A nanobody interface on acetoacetate decarboxylase

The surface that this nanobody covers on acetoacetate decarboxylase from Actinomycetota is built from several β-strands and their neighbouring loops, with acidic and basic side chains interspersed among aromatic and aliphatic ones. All structures and binding effects described here are predicted by computation, and none has been measured.

Target sequence: MNRYAALTRDPETADLGPDGPKMWSLNLVAHYETDADLVAAVLPRPLEPTDPVVRVNLARVDMPNMTVPLQAGTFSVACRHGDVHGYYDLLMLMSTEGAVTGGRETFGEPKKIGAVSLERTGEGVGAEIVGVMQRAGVDIVEIRGPVAEVLDPGPVSERFAFYYKFLLDPAGDGFDHDPTFVRVRRTQENRRAERVDATIVLRDSAVDPVADLPVRRVIDAVFTESHQTQIGTIVGTVPGEWVWPFRHQRYDGLMARLAPVATGSR

Starting nanobody sequence: QVQLQESGGGLVQAGGSLRLSCVASGRDYRVNLMVWFRQAPGKERKFVAAIKDDETKYAESVKGRFTISRDNAKNTVHLQMNSLKPEDTAVYYCHSFFKIIAEFYWGKGTQVTVSS

The predicted pose of the binder on its target:
Amino acid sequence: MNRYAALTRDPETADLGPDGPKMWSLNLVAHYETDADLVAAVLPRPLEPTDPVVRVNLARVDMPNMTVPLQAGTFSVACRHGDVHGYYDLLMLMSTEGAVTGGRETFGEPKKIGAVSLERTGEGVGAEIVGVMQRAGVDIVEIRGPVAEVLDPGPVSERFAFYYKFLLDPAGDGFDHDPTFVRVRRTQENRRAERVDATIVLRDSAVDPVADLPVRRVIDAVFTESHQTQIGTIVGTVPGEWVWPFRHQRYDGLMARLAPVATGSR
Amino acid sequence: QVQLQESGGGLVQAGGSLRLSCVASGRDYRVNLMVWFRQAPGKERKFVAAIKDDETKYAESVKGRFTISRDNAKNTVHLQMNSLKPEDTAVYYCHSFFKIIAEFYWGKGTQVTVSS
Repeated sequence: MNRYAALTRDPETADLGPDGPKMWSLNLVAHYETDADLVAAVLPRPLEPTDPVVRVNLARVDMPNMTVPLQAGTFSVACRHGDVHGYYDLLMLMSTEGAVTGGRETFGEPKKIGAVSLERTGEGVGAEIVGVMQRAGVDIVEIRGPVAEVLDPGPVSERFAFYYKFLLDPAGDGFDHDPTFVRVRRTQENRRAERVDATIVLRDSAVDPVADLPVRRVIDAVFTESHQTQIGTIVGTVPGEWVWPFRHQRYDGLMARLAPVATGSR
Repeated sequence: QVQLQESGGGLVQAGGSLRLSCVASGRDYRVNLMVWFRQAPGKERKFVAAIKDDETKYAESVKGRFTISRDNAKNTVHLQMNSLKPEDTAVYYCHSFFKIIAEFYWGKGTQVTVSS
């Protein structure tokens, strides 16, 4: 038996279809206000800035065929393309290599291996929620606080994200092809929702400089138990020169060359 | 958390009137755009009316008969439906956009039935 040999038929993928089993997640989502000029500066064309808002999601995903939940985290800025408002992810942490490679190759998501914890102590109002994004020995985002209110789960929501899918030219200059501009629509249906009176702490990192987008005001924080769907659409291709100046967002080696003076000294 | 509640549907004879309401609420933010859609059995959802910053728009099929309005104090949008026709029979959905968090929400719908 040679499991690397070419498939003679496709493996059964019943759990991957639109009617697959529900995969529930626990999420802590916070929105905070930051500086408008800083948000505008991180967006590649054709994305435009909107409100100067960062969205952070820290999640634990219960996968039916896994013994350990997937840890997932996102750090995103609000933007739009045309009339479609959504988010551009600067950083996504995933606890597994498969989630990283799948997301980068399917959607152009800026995924990296990292740890995301989400813990609850107690039940109901007064329970303590703590969520942390950690990479390279640094707790780059920490969100914590008590549950202040049990909420109605609310209606089904929709949210858009925008990505640039690209590979680098093997000769060392530029992209091998102009990037593909991708839009993902996500829907979310909550089983439970809780408002959290959260504080958000950002810590500097040479490879994940999230603290460069300071917390000016916490807008909200909500803990949910929910399931989500996602559908990706190719919007088109964009000129490489629109994206090339932002490529360091994806690559630790490039990002690290901007530290330590630019990321930590103020 | 956003909450979104439609009300005011029901059964009415042709030529009658109904007033639909959609209450949208969330902590510390306002609805920026509210849209009414309707869906007849076996058909796609269709645009009916929208309100954004007091600017209103209507589908041609309802212009002059329906009026959309907003009560900002209660974060509520109304659809006044006059001169109802059997063709107006549908489930009516409100669709809200909350700009500060860049999220869109669909209500569960309210049934409007116009008998001939």

Residues are numbered sequentially along each chain, without an antibody numbering scheme. The starting nanobody meets the target mainly through CDR3, its third complementarity-determining region, with further contacts from CDR1 and the framework. Each mutant is made from, and compared with, the current lead, meaning the best design up to that point.

The first mutant changes Glu103 to Asp in CDR3 and is predicted to underperform the starting design by a wide margin. Glu103 forms a salt bridge with target Arg159, whereas the mutant cannot be placed on the target with confidence. Aspartate keeps the charge but is one methylene shorter, so insufficient reach is a plausible cause, although there is no reliable structure to confirm it.

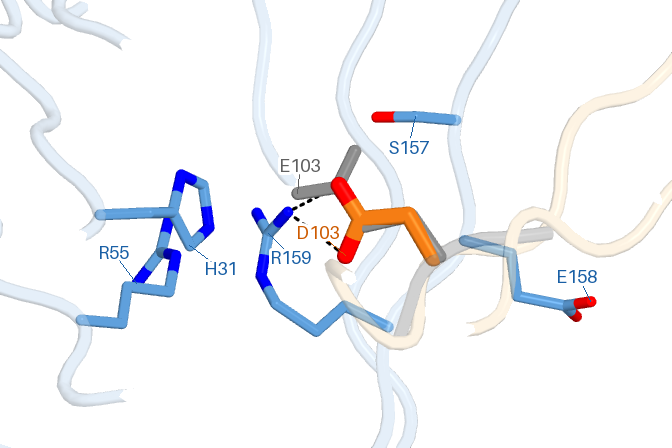
Glu103 to Asp, with the old side chain in gray, the new one in orange, and target residues including Arg55 and Arg159 in blue. These views use one predicted model apiece and draw its polar contacts as dashes; the description keeps to bonds found in a majority of the models.

Changing Phe97 to Met, also in CDR3, sharply lowers the predicted affinity. The phenyl ring rests against target His85, and with methionine no dependable binding geometry emerges. Both side chains are hydrophobic, which suggests that the flat, rigid shape of the ring matters too. The starting design remains the current lead.

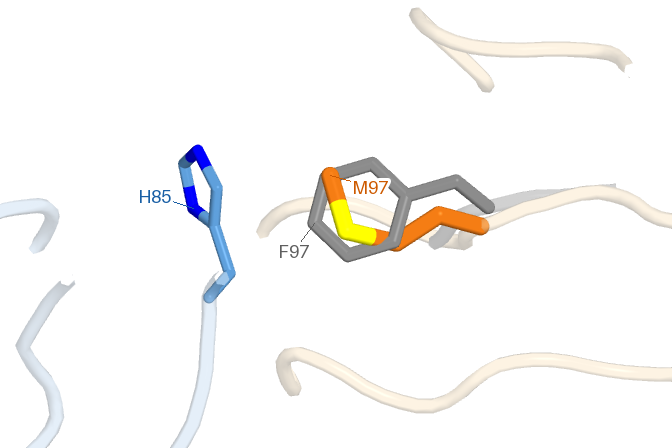
Phe97 to Met beside target His85.

Taken alone, Ile100 to Leu in CDR3 is expected to make the nanobody bind more tightly. Isoleucine lies against target Asp51, while leucine reaches target Ile219. Nearby, binder Ala102 gains contacts with target His85 and Gly86, although binder Gln3 leaves target Asp152. Moving the side-chain branch one carbon outward probably gives a better fit to a nonpolar partner and lets the loop settle. This mutant becomes the current lead.

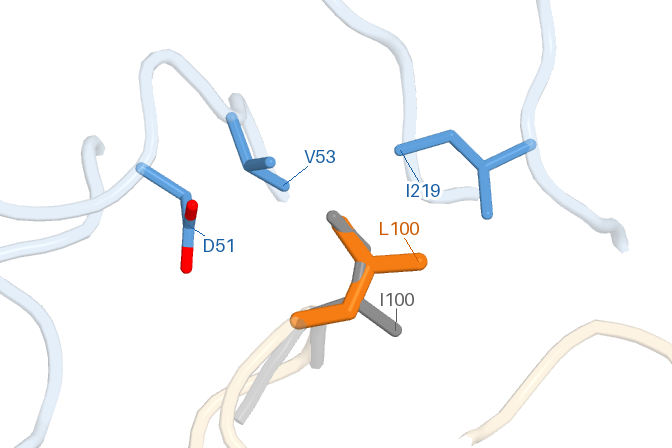
Ile100 to Leu among target Asp51, Val53 and Ile219.

Phe104 to Ser in CDR3 gives a better predicted binder. Phenylalanine lies against target Glu158 and Phe160, and its backbone is hydrogen-bonded to that of Glu158. Serine gives up the packing, keeps the backbone bond and adds a side-chain hydrogen bond to Glu158. A small hydroxyl group appears to suit this acidic neighbour better than a bulky ring, and Ser104 is carried forward with Leu100.

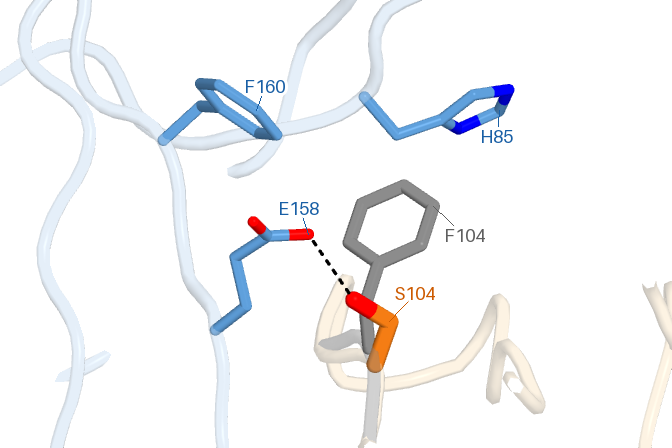
Phe104 to Ser near target His85, Glu158 and Phe160.

Set against the current lead, the Ser104 to Asn mutant is computed to perform worse. Asparagine preserves the backbone pairing with target Glu158, but its side chain rests on that residue and bonds to its backbone, replacing the hydrogen bond that serine makes. Polarity alone therefore seems insufficient, and the size of the donor and the atom it reaches probably matter. Serine stays.

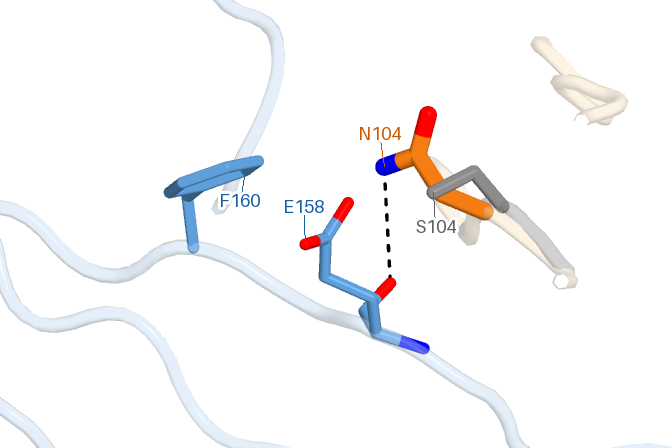
Ser104 to Asn beside target Glu158 and Phe160.

The effect of Phe97 to Asn is a large fall in modelled affinity. The contact with target His85 disappears, and asparagine finds no lasting partner. Binder Lys99 also loses its salt bridge to target Asp51 and its contact with His85, while the backbone hydrogen bond to target Tyr87 shifts from binder Ile101 to Ala102. The ring, which is retained, may thus help to position the rest of CDR3.

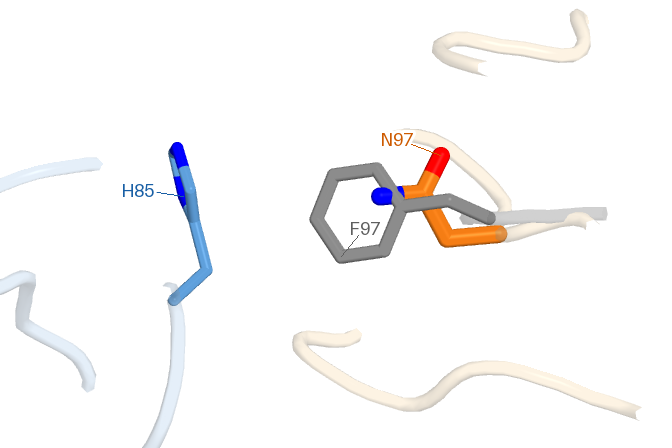
Phe97 to Asn next to target His85.

On its own, Arg30 to Ser in CDR1 is predicted to tighten binding. Neither residue holds a steady contact with the target, so local contacts do not explain the gain. Elsewhere, binder Glu103 acquires a salt bridge with target Arg55, and binder Val2 loses its contact with target Pro155. An indirect adjustment in how the nanobody sits is one possible reading. Ser30 joins Leu100 and Ser104 in the current lead.

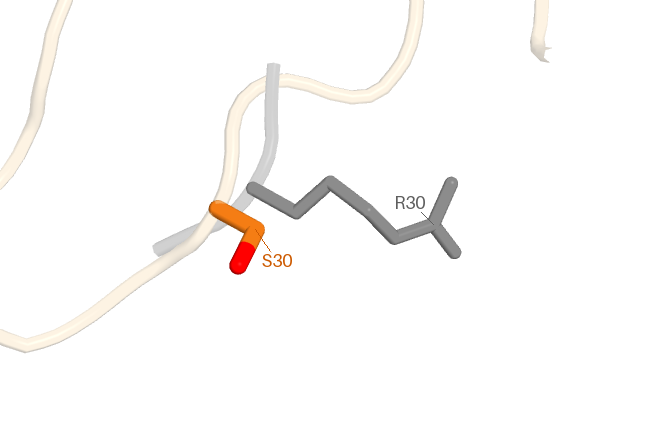
Arg30 to Ser, with no target residue close enough to be drawn.

Tyr105 to Phe in CDR3 brings essentially no change in predicted binding. Either ring lies against target Pro155 and Ser157, suggesting that the hydroxyl is dispensable for this contact. Binder Glu103 trades its salt bridge to target Arg55 and its packing on Arg159 for a hydrogen bond and packing with Ser157, and binder Tyr29 leaves target Ile219. These shifts may roughly cancel, and the current lead keeps tyrosine.

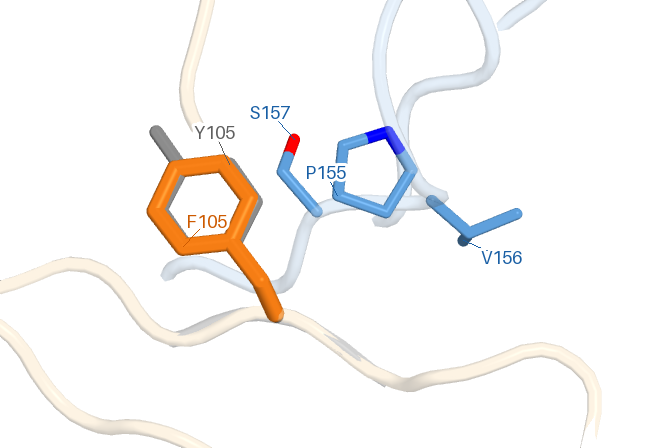
Tyr105 to Phe alongside target Pro155, Val156 and Ser157.

The Ser104 to Glu mutant falls far short of the current lead in predicted binding. The backbone bond to target Glu158 survives, but the serine hydrogen bond gives way to a carboxylate close to that of Glu158. Repulsion between the two acids is the likely penalty, perhaps compounded by the loss of contact between binder Tyr29 and target Ile219.

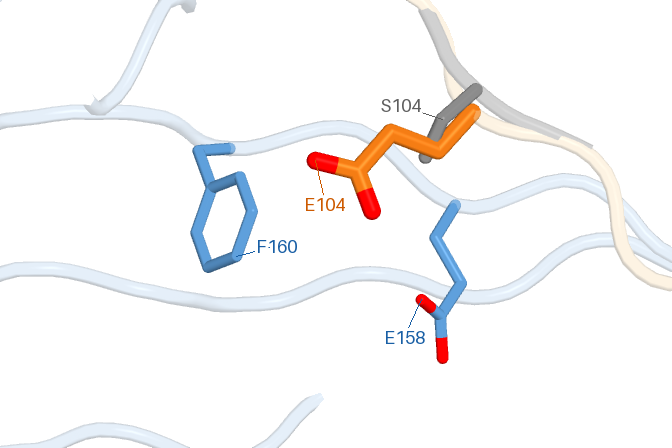
Ser104 to Glu near target Glu158 and Phe160.

Changing Arg27 to Gln in CDR1 lowers the computed affinity. In the current lead, Arg27 forms a salt bridge with target Glu149 and lies against target Arg195 despite their shared positive charge. Glutamine sustains neither contact, and binder Tyr29 loses its packing on target Asp220, although binder Gln3 returns to target Asp152. The salt bridge and packing apparently outweigh the cost of placing two arginines together.

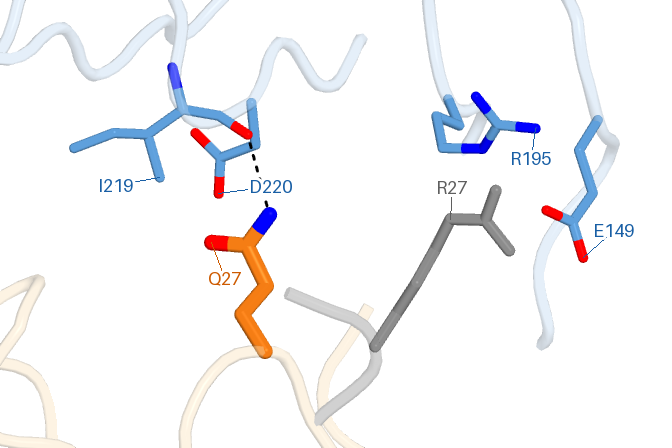
Arg27 to Gln with target Glu149, Arg195, Ile219 and Asp220.

As a single substitution, Leu100 to Glu is expected to weaken binding. In the current lead, leucine touches both Asp51 and Ile219 of the target, whereas glutamate only grazes these residues, Val53 and Arg217. Binder Lys99 gains packing on target Asp51, but binder Tyr29 and Ala102 lose their contacts with target Ile219 and His85, respectively. A carboxylate is probably ill suited to a site bordered by aliphatic groups and another acid.

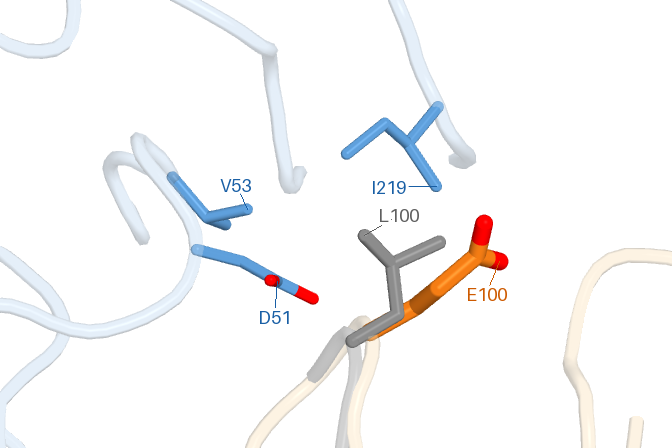
Leu100 to Glu among target Asp51, Val53 and Ile219.

Ser104 to Asp gives a much worse predicted binder. Like glutamate, aspartate keeps the backbone bond but puts a negative charge beside target Glu158 in place of the serine hydrogen bond. Binder Arg27 and Tyr29 also lose packing on target Arg195 and Ile219, respectively, while binder Gln3 regains target Asp152. That both acids fare so poorly, and neutral asparagine less so, points to charge as the main difficulty.

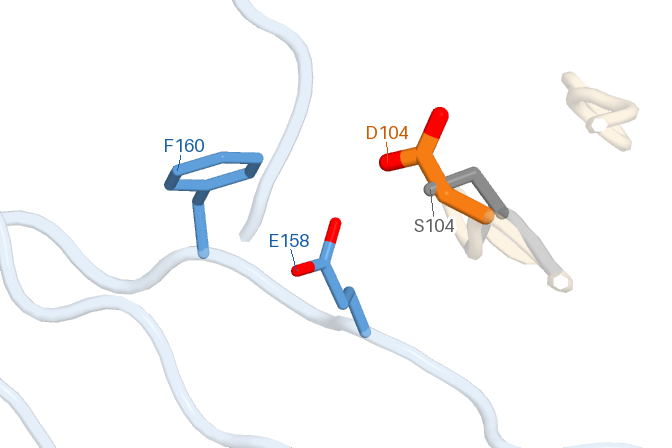
Ser104 to Asp beside target Glu158 and Phe160.

With Arg27 changed to Glu, the nanobody is predicted to underperform the current lead. Charge reversal could in principle attract target Arg195, yet glutamate makes no persistent contact with the target. The salt bridge to target Glu149 and the packing on Arg195 are lost, as is the packing of binder Tyr29 on target Asp220. The resemblance to the glutamine mutant suggests that both suffer from the absence of arginine's long, positively charged side chain.

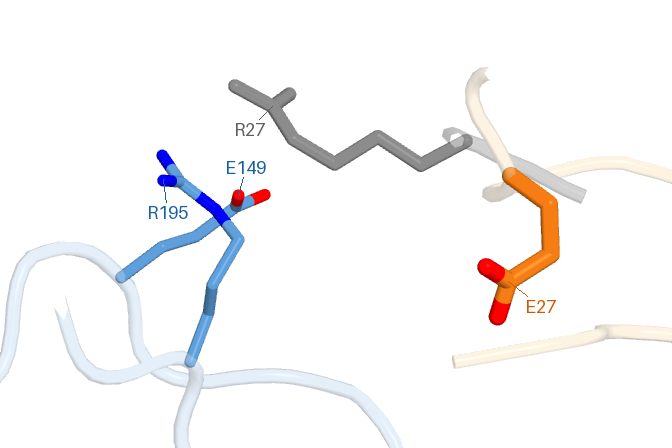
Arg27 to Glu near target Glu149 and Arg195.

The substitution Ile101 to Tyr in CDR3 greatly reduces the modelled affinity. Tyrosine retains isoleucine's contact with target His31 and the backbone hydrogen bond to target Tyr87, and adds packing and a hydrogen bond with target Asp220. Binder Tyr29, however, loses those same interactions with Asp220, along with its contact with target Ile219. The larger side chain seems to displace Tyr29, so that its new contacts come at the expense of another loop.

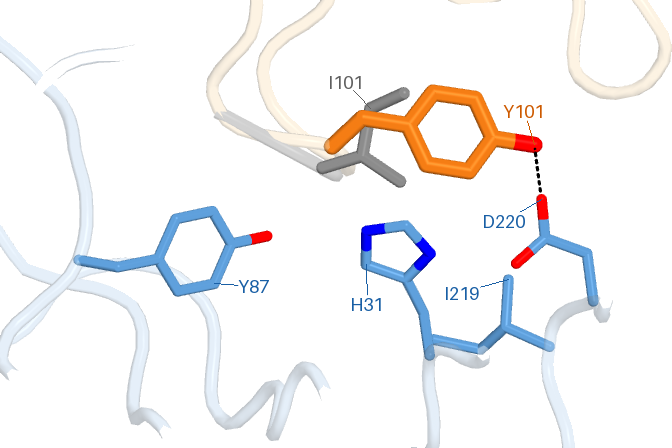
Ile101 to Tyr with target His31, Tyr87, Ile219 and Asp220.

Considered alone, Phe97 to Ser is expected to make binding far weaker. Serine has no stable contact to replace that of the ring with target His85. Binder Leu100 gains a backbone hydrogen bond to target Asp51, but binder Lys99 loses its salt bridge there, and both Leu100 and Tyr29 leave target Ile219. As with asparagine, removing the ring appears to disturb the interface well beyond one position.

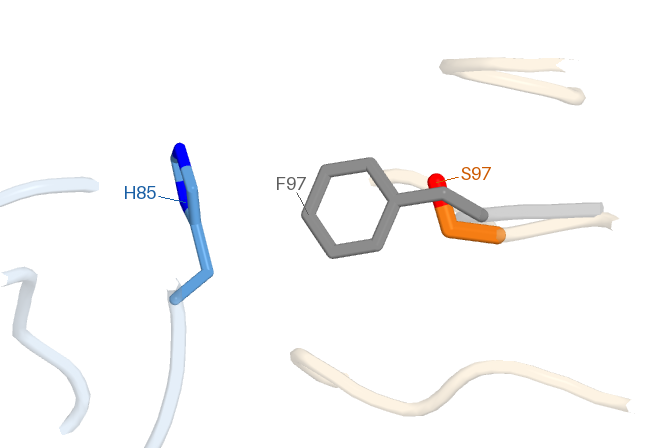
Phe97 to Ser beside target His85.

Leu100 to Phe yields a poorer binder in the predictions. The ring keeps leucine's contacts with target Asp51 and Ile219 and also reaches Val53. Binder Glu103 gains packing on target Ser157 but loses its salt bridge to target Arg55, and binder Arg27 and Tyr29 lose packing on target Arg195 and Asp220, respectively. The added bulk may shift the nanobody enough to cost more elsewhere than it gains locally, and leucine is retained.

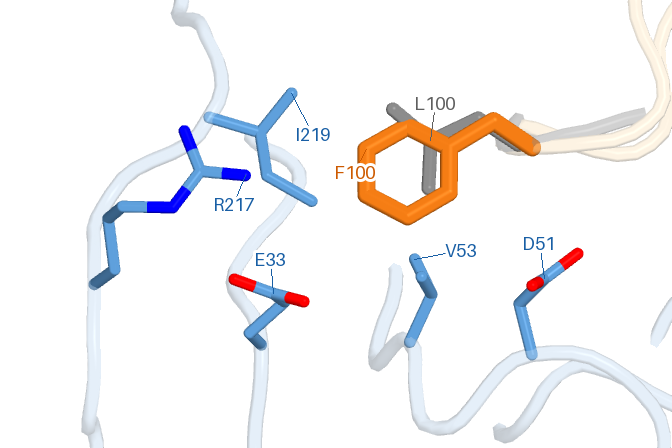
Leu100 to Phe among target residues including Asp51, Val53 and Ile219.

The best design overall combines Arg30 to Ser, Ile100 to Leu and Phe104 to Ser. It is predicted to bind far better than the starting nanobody, and its interface is modelled with confidence.

Final nanobody sequence: QVQLQESGGGLVQAGGSLRLSCVASGRDYSVNLMVWFRQAPGKERKFVAAIKDDETKYAESVKGRFTISRDNAKNTVHLQMNSLKPEDTAVYYCHSFFKLIAESYWGKGTQVTVSS

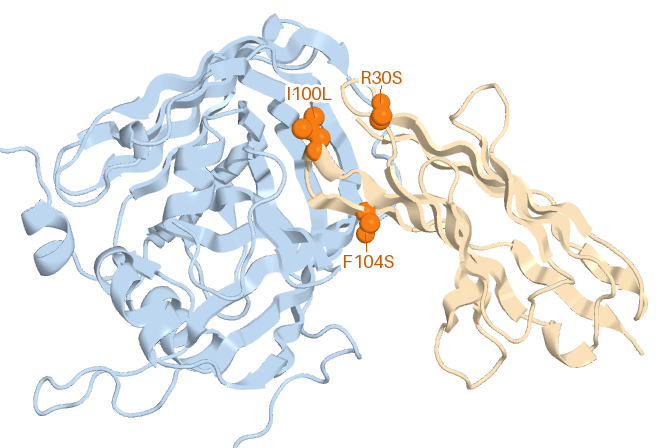
The whole final complex, with the target in pale blue, the nanobody in pale orange and the side chains that differ from the start as orange spheres.

Against this target, the predictions favor an interface carried by CDR3. They call for phenylalanine at binder position 97 against target His85, and for medium-sized aliphatic residues at 100 and 101, with leucine reaching target Ile219 and isoleucine on target His31. Position 103 is best served by glutamate, which bridges target Arg55 and Arg159, and position 104 by a small, neutral hydrogen-bond donor, serine, facing target Glu158. Either tyrosine or phenylalanine suits position 105. Binder Lys99 pairs with target Asp51, and the backbones of binder Ser104 and Trp106 bond to those of target Glu158 and Val156, although no mutant isolates these interactions. In CDR1, the favored arrangement has Arg27 paired with target Glu149, serine rather than arginine at 30, and room for Tyr29 against target Ile219 and Asp220.

The predictions disfavor acids at binder positions 27, 100 and especially 104, a shortened acid at 103, and loss of the ring at 97. They also argue against aromatic bulk at 100 or 101, where extra local contacts appear to come at the cost of more valuable ones elsewhere.